Substitutions in a nanobody against a bacterial ParE-like toxin

The nanobody covers a surface made mostly of loops on its target, a bacterial ParE-like toxin domain-containing protein. One long stretch carries aromatic and polar side chains, with neighbouring strand residues and the N-terminus alongside. Every structure here is computed, and every effect on binding is a structure prediction model's assessment of the interface, not a measurement.

Target: MTSDTTREFRRRLAALSPDVRAYARRAYARWMRDPWHPSLQFKTIHQTLPIYSVRIGLHWRAIGVKRDDMIVWFWIGSHKHYDQKVEQLRRTQ

Starting nanobody: QVQLVESGGGLVQAGGSLRLSCAASGFTSNDYILYWYRQAPGKEREWVAAIMIAFNRTEYADSVKGRFTISRDNAKNTVYLQMNSLKPEDTAVYYCYVRFIDDYWGQGTQVTVSA

Backbone model:
Amino acid sequence: MTSDTTREFRRRLAALSPDVRAYARRAYARWMRDPWHPSLQFKTIHQTLPIYSVRIGLHWRAIGVKRDDMIVWFWIGSHKHYDQKVEQLRRTQ
Amino acid sequence: QVQLVESGGGLVQAGGSLRLSCAASGFTSNDYILYWYRQAPGKEREWVAAIMIAFNRTEYADSVKGRFTISRDNAKNTVYLQMNSLKPEDTAVYYCYVRFIDDYWGQGTQVTVSA
């Protein structure tokens, strides 16, 4: 399983605290090795588009889109903002 | 609606084989992940195998690698768990579980492996 990141994702990640960035690094390392791991809660979040999310620590999530055999991560945020983002993504399609 | 119906459980002697089925319907894309879990009496539910349909990837718990095989019949929207070389410790209720928007559990099918 391979992945890439957007400029928007990298900008959001850089704005987060060092602790959250560390949580993100650990989640990414686990996702690369074992994307099925229950702690990641890796799943699609859209009915028709290949949009996925993963859990980062207790309170954060990242969102990506599948292109071929890879995920392009384009969003990261708190669980509160995640719910709003998911609703937005589902409505625009 | 996603609907999951397991079948194929039963009683089998150690060393034998069973094939479990999970009939899954209501998916609007191939971007779902289907897992097999099992729960033995008095034990916590444990992961057995998973298939990521969109990535054409399968994975197995160490305790079942080489004995169990997960596969899919795209025409019937059915995922199978072929269980070979069964052992008494494989005795459990087996559940299919899907991550697709929400989490969906089947009702389970009993597998009993006698010594």
């Amino acid at each position: 399983m391979t992945s890439d990141t957007t400029r928007e994702f990298r900008r959001r990640l850089a704005a987060l605290s060092p602790d959250v960035r560390a949580y993100a690094r650990r989640a990414y390392a686990r996702w690369m090795r074992d994307p099925w791991h229950p702690s990641l809660q890796f799943k699609t979040i859209h009915q028709t588009l290949p949009i996925y999310s993963v859990r980062i620590g207790l309170h954060w999530r990242a969102i990506g889109v599948k292109r071929d055999d890879m995920i392009v991560w384009f969003w990261i945020g708190s669980h509160k903002h995640y719910d709003q983002k998911v609703e937005q993504l589902r409505r625009t399609q | 609606q996603v609907q999951l119906v397991e079948s194929g459980g039963g009683l089998v002697q150690a060393g034998g084989s069973l094939r479990l089925s999970c009939a899954a319907s209501g998916f609007t894309s191939n971007d779902y992940i289907l897992y097999w879990y099992r729960q033995a009496p008095g034990k916590e539910r444990e992961w057995v195998a998973a298939i990521m349909i969109a990535f054409n990837r399968t994975e197995y718990a160490d305790s079942v690698k080489g004995r169990f095989t997960i596969s899919r019949d795209n025409a019937k929207n059915t995922v199978y768990l072929q269980m070979n070389s069964l052992k008494p410790e494989d005795t459990a209720v087996y559940y299919c579980y899907v991550r697709f928007i929400d989490d969906y559990w089947g009702q389970g099918t009993q597998v009993t492996v006698s010594a």

Numbering runs sequentially along each chain, without an antibody scheme. At the start, the binder's CDR1 loop reaches target Q47, P50 and Y52, CDR2 covers target W36, F42 and K66, and CDR3 lies along target K43 to Q47. Each step makes substitutions in the running best, initially the starting nanobody.

Step 1. Entry for D31→E, A50→I and M52→F: a large predicted regression from the running best. The variant has no reliable pose. Binder D31 originally hydrogen-bonds to target Y52, while binder A50 and M52 both rest against target W36. All three replacements are larger, so crowding is plausible, though no single cause can be assigned.

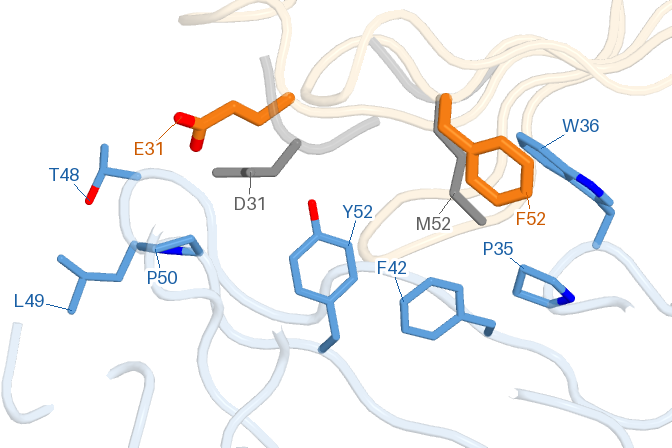
D31→E and M52→F laid onto the earlier pose near target W36, F42 and Y52, with old side chains gray, new ones orange and target residues blue. Only one of the repeated predictions is pictured each time, with dashes for its possible hydrogen bonds; a bond that most other predictions lack is treated as absent in the text.

Step 2. Seemingly, the R57→S, F100→P variant has much lower predicted affinity than the running best. The model cannot place it with confidence. Serine lacks the reach of binder R57, which lies against target W36. Proline removes the aromatic ring that meets target T44 and Q47, and may also distort CDR3.

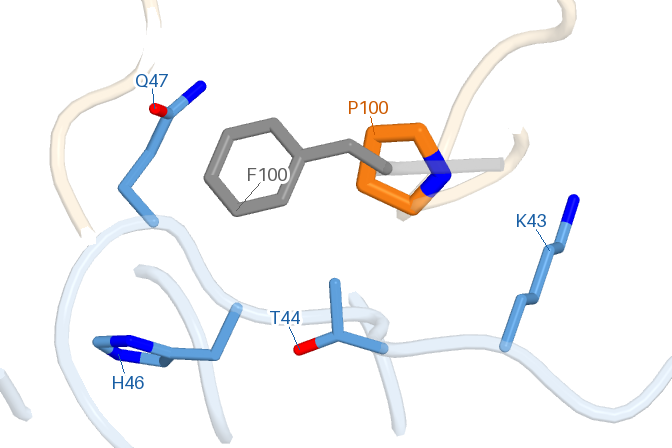
F100→P laid onto the earlier pose, beside target T44 and Q47.

Step 3. Summary for F55→Y, R57→P and F100→V: predicted binding moves sharply downward. No dependable pose emerges. Binder F55, nestled among target M1, F42, Y52, K66 and I71, gains a hydroxyl, while positions 57 and 100 again lose long side chains. Proline could also strain CDR2, but these effects cannot be separated.

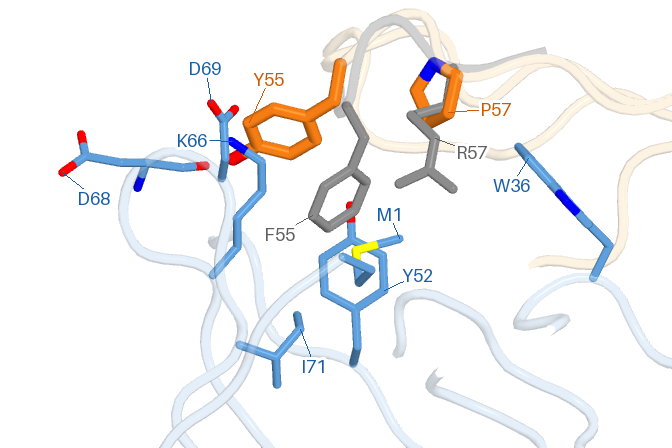
F55→Y and R57→P laid onto the earlier pose, near target M1, W36, Y52 and K66.

Step 4. For the Y35→E, R57→H variant, the computed verdict is strongly detrimental. Its placement is uncertain. Binder Y35 only grazes target W36 and F42, but glutamate would put a charge beside those rings. Histidine may also cover target W36 less well than the longer arginine.

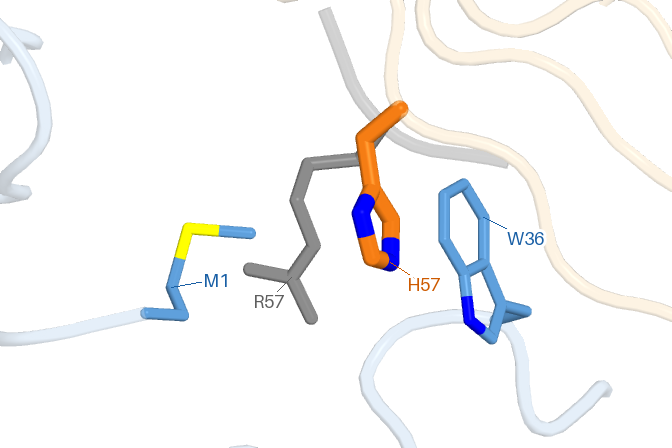
R57→H laid onto the earlier pose, near target M1 and W36.

Step 5. Within the binder, S29→N, R57→K and I101→V leave predicted affinity about the same. Binder N29 turns a glancing contact into a hydrogen bond with the backbone of target T48, and binder K57 keeps target W36 while adding M1. Binder V101 still meets target I45, H46 and Q47 but loses the backbone pairing with T44, and binder T28 loses one hydrogen bond to target Q47. Gains and losses may cancel, and the substitutions are not kept.

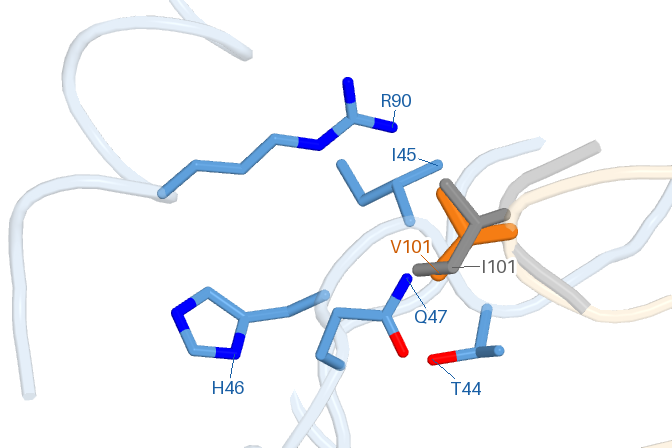
I101→V beside target T44, I45, H46 and Q47.

Step 6. Entry for D31→Y and E59→D: a predicted improvement on the running best. Binder Y31 retains target T44 and P50, extends over T48 and L49, and hydrogen-bonds to target Y52 through the backbone. The shorter binder D59 stays against target W36, while binder T28 gives up one bond to target Q47. An aromatic ring covering more of the loop is a plausible explanation, although D59 may contribute. Both substitutions carry forward.

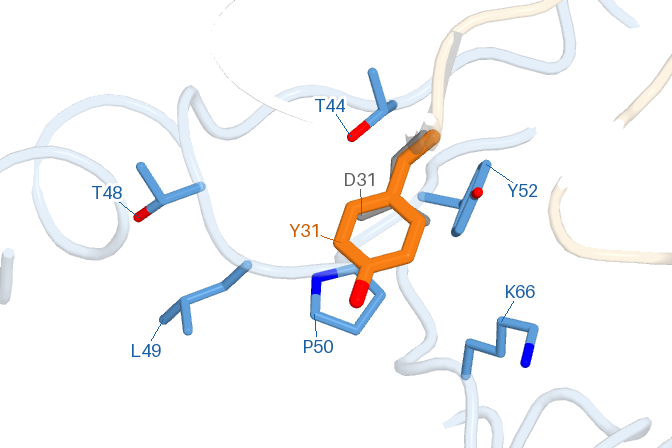
D31→Y beside target T48, L49, P50 and Y52.

Step 7. The Y35→G, F55→A, R99→K variant appears, by prediction, to bind far more weakly than the running best. It finds no convincing pose. Two binder rings vanish, one from against target W36 and one from among target F42, Y52 and I71, probably leaving gaps. Lysine keeps the charge of binder R99 but offers less surface to target K43.

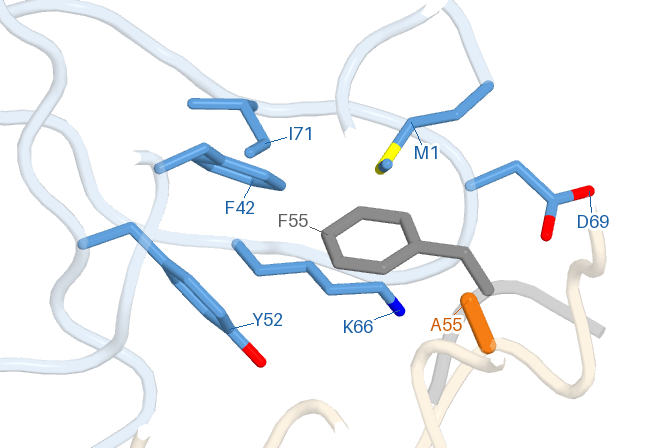
F55→A near target M1, F42, Y52, K66 and I71.

Step 8. Summary for Y35→F, I51→T and F55→Y: predicted binding moves upward. Binder F35 keeps the contact with target W36 without a hydroxyl, and position 51 has no steady target contact before or after. Binder Y55 retains only target K66 from the many neighbours of F55. Elsewhere, binder S29 settles against target T48 and binder I33 and M52 reach target Y52, while binder M52 leaves target P35 and binder A54 leaves target K66. The interface seems to shift, but the contacts do not clearly explain the gain. F55→Y, also part of step 3, is evidently acceptable in this setting. All three carry forward.

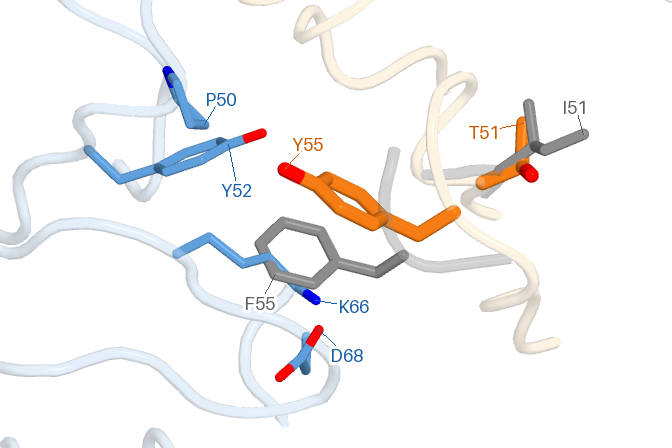
F55→Y and I51→T, with the old binder laid onto the new pose, near target P50, Y52, K66 and D68.

Step 9. For the M52→V, Y55→M variant, the computed verdict is detrimental. Binder V52 holds target W36 and F42 but no longer reaches M1, Y52 or K66. Binder M55 spreads over target M1, K66, D69, M70 and I71, and smaller contacts appear elsewhere, yet binder I101 loses its backbone hydrogen bond to target K43. Extra contact at the edge may not make up for a shorter side chain at the centre.

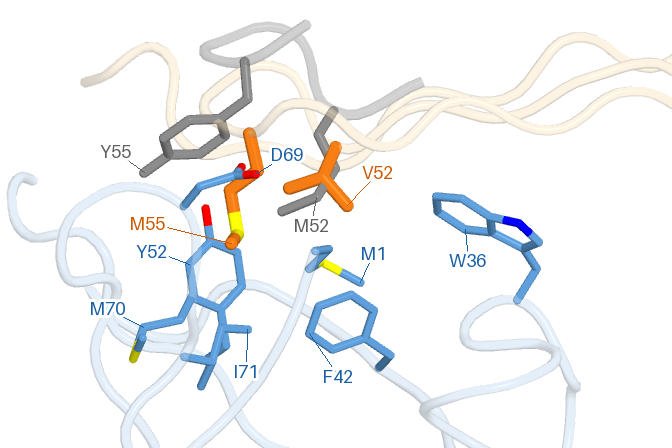
M52→V and Y55→M among target M1, W36, F42, Y52 and I71.

Step 10. Within the binder, T28→S, R99→Y and I101→L greatly decrease predicted affinity. There is no trustworthy pose to inspect. Serine drops a methyl group beside target Q47, tyrosine puts a rigid ring beside target K43, and leucine moves the branch point of the side chain facing target I45 and H46. Together they may unsettle the hold on this loop.

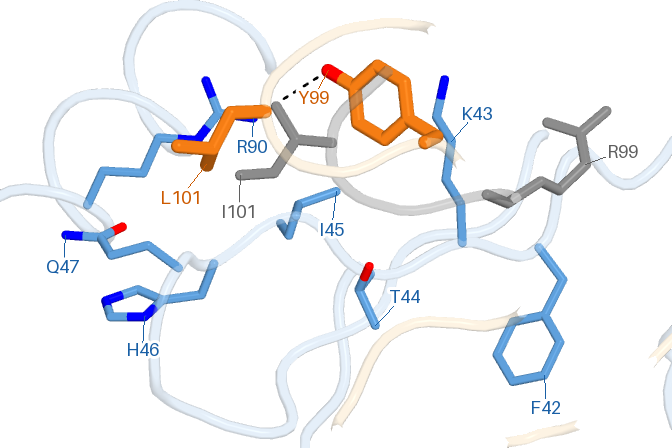
I101→L and R99→Y along target K43, T44, I45, H46 and Q47.

Step 11. Entry for Y31→L, F35→P and D59→H: a steep predicted regression. The docking is unresolved. Leucine removes the ring covering target T48 to P50. The other two substitutions both affect target W36, which binder F35 touches and to which binder D59 hydrogen-bonds in the running best. Proline may additionally disturb the nanobody's own strand.

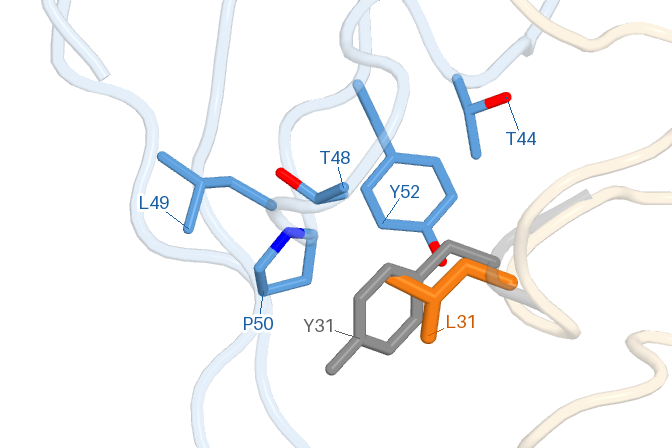
Y31→L beside target T48, L49, P50 and Y52.

Step 12. Seemingly, predicted affinity is much lower with Y31→R and R99→N. The model settles on no clear pose. Arginine brings a flexible, charged chain to the uncharged patch at target T48 to P50, and asparagine may be too short to lie against target K43. Either could be responsible.

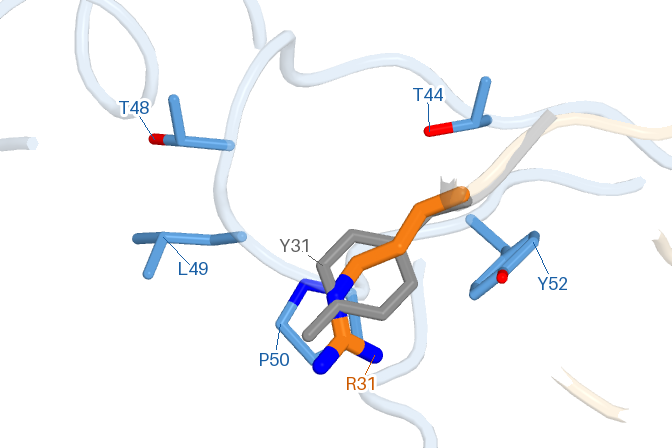
Y31→R near target T48, L49, P50 and Y52.

Step 13. Summary for R57→M and I101→Y: predicted binding falls steeply. Binder M57 leaves target W36 for M1. Binder Y101 preserves both backbone hydrogen bonds and the contact with target I45, but trades target H46 and Q47 for V86 and R90. Binder S29 gains hydrogen bonds to the backbone of target Q47. Those bonds apparently cannot offset the lost packing, whether at position 57, position 101 or both.

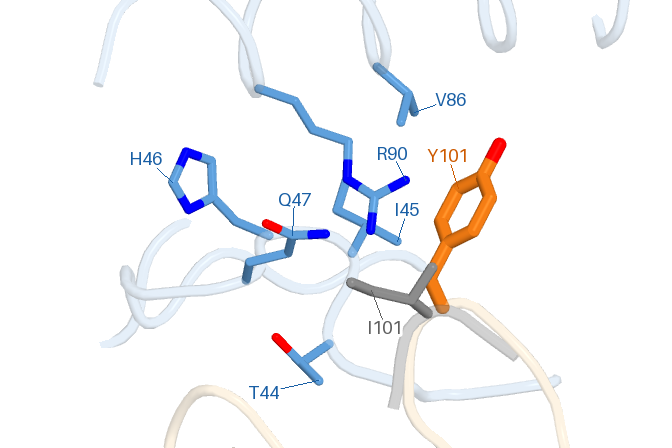
I101→Y among target I45, H46, Q47, V86 and R90.

Step 14. For the F35→L, R99→H variant, the computed verdict is heavily detrimental. No credible pose is available. Leucine stays nonpolar but lacks the flat ring that meets target W36, and histidine shortens the side chain lying against target K43. Poorer fit at either site is possible.

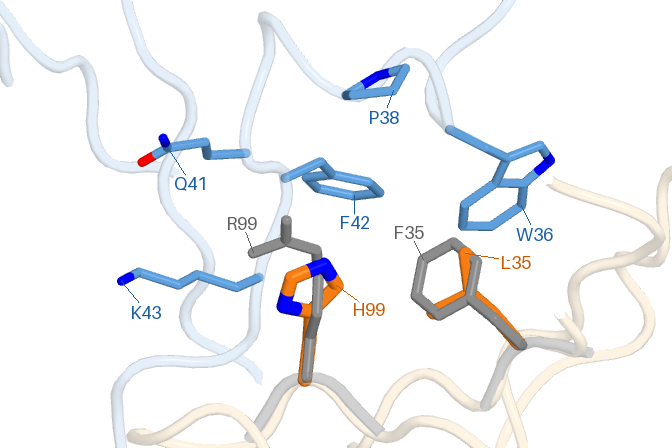
R99→H and F35→L near target W36, Q41, F42 and K43.

Step 15. Within the binder, M52→Q and I101→L reduce predicted affinity by a wide margin. Binder Q52 keeps target W36 and hydrogen-bonds to K66, but loses M1, F42 and Y52; a polar amide probably suits this largely nonpolar cluster poorly. Binder L101 keeps its packing and adds target R90, yet loses the backbone bond to target K43. Binder R57 also picks up target M1, without rescuing the variant.

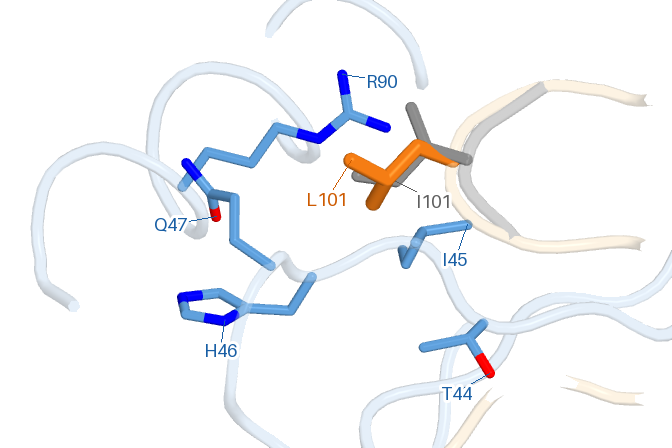
I101→L beside target I45, H46, Q47 and R90.

Step 16. Entry for Y31→Q and D59→N: a large regression in predicted binding. The pose is too uncertain to read. Glutamine has no ring to lay over target L49 and P50. Asparagine matches aspartate in size but lacks its charge, which could weaken the hydrogen bond to target W36.

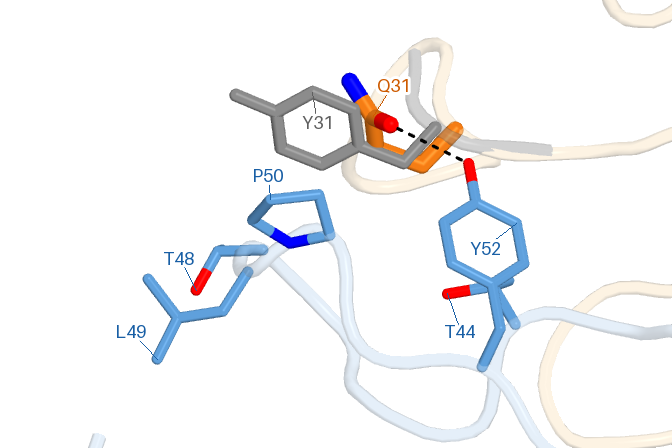
Y31→Q near target T48, L49, P50 and Y52.

Step 17. The T28→S, S29→L, Y31→W variant seems, in the model, to have far lower affinity than the running best. It too lacks a reliable pose. All three sites are in CDR1 and face target Q47 to P50. Leucine and tryptophan add bulk on either side of a short stretch that may have little room, so keeping position 31 aromatic is not enough in this combination.

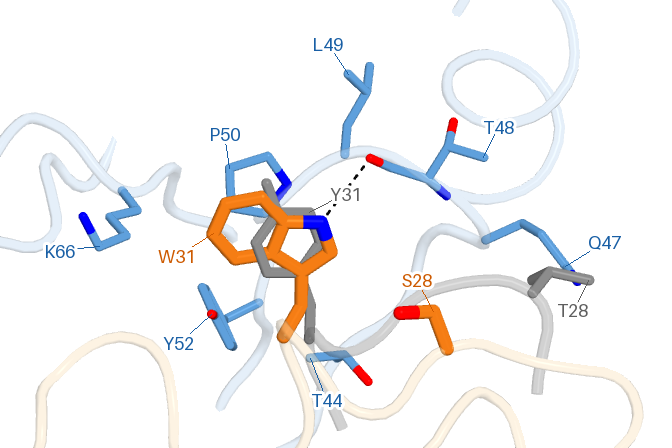
Y31→W and T28→S near target Q47, T48, L49, P50 and Y52.

The best design overall comes from step 8 and carries D31→Y, Y35→F, I51→T, F55→Y and E59→D. Its predicted binding is far better than that of the start, with a moderately confident interface.

Final nanobody: QVQLVESGGGLVQAGGSLRLSCAASGFTSNYYILFWYRQAPGKEREWVAATMIAYNRTDYADSVKGRFTISRDNAKNTVYLQMNSLKPEDTAVYYCYVRFIDDYWGQGTQVTVSA

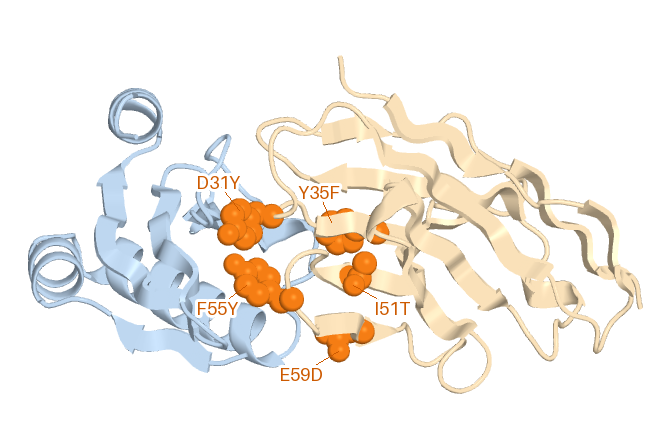
The whole final complex, with the target pale blue, the binder pale orange and side chains that differ from the start as orange spheres.

The predictions favor a binder that surrounds target W36 and follows the loop from target K43 to P50. Around W36, they favor nonpolar packing from binder I33, F35, A50 and framework W47, a long basic side chain at 57, and aspartate at 59 as a hydrogen-bond partner. Methionine at binder position 52 bridges target W36, F42 and Y52, with tyrosine at 55 against target K66.

Along the loop, they favor tyrosine at binder position 31 over target T48 to P50, and small polar residues at 28 and 29. In CDR3, binder R99 and F100 supply packing, while I101 fits against target I45 to Q47 and allows backbone hydrogen bonds to target K43 and T44.

The predictions disfavor combinations that introduce proline, strip out the interface's aromatic rings, replace R99, shorten or polarize position 52, or put leucine or tyrosine at 101. New contacts at the rim do not appear to repay losses at the centre. Because every step combines substitutions, these preferences remain inferences about individual positions.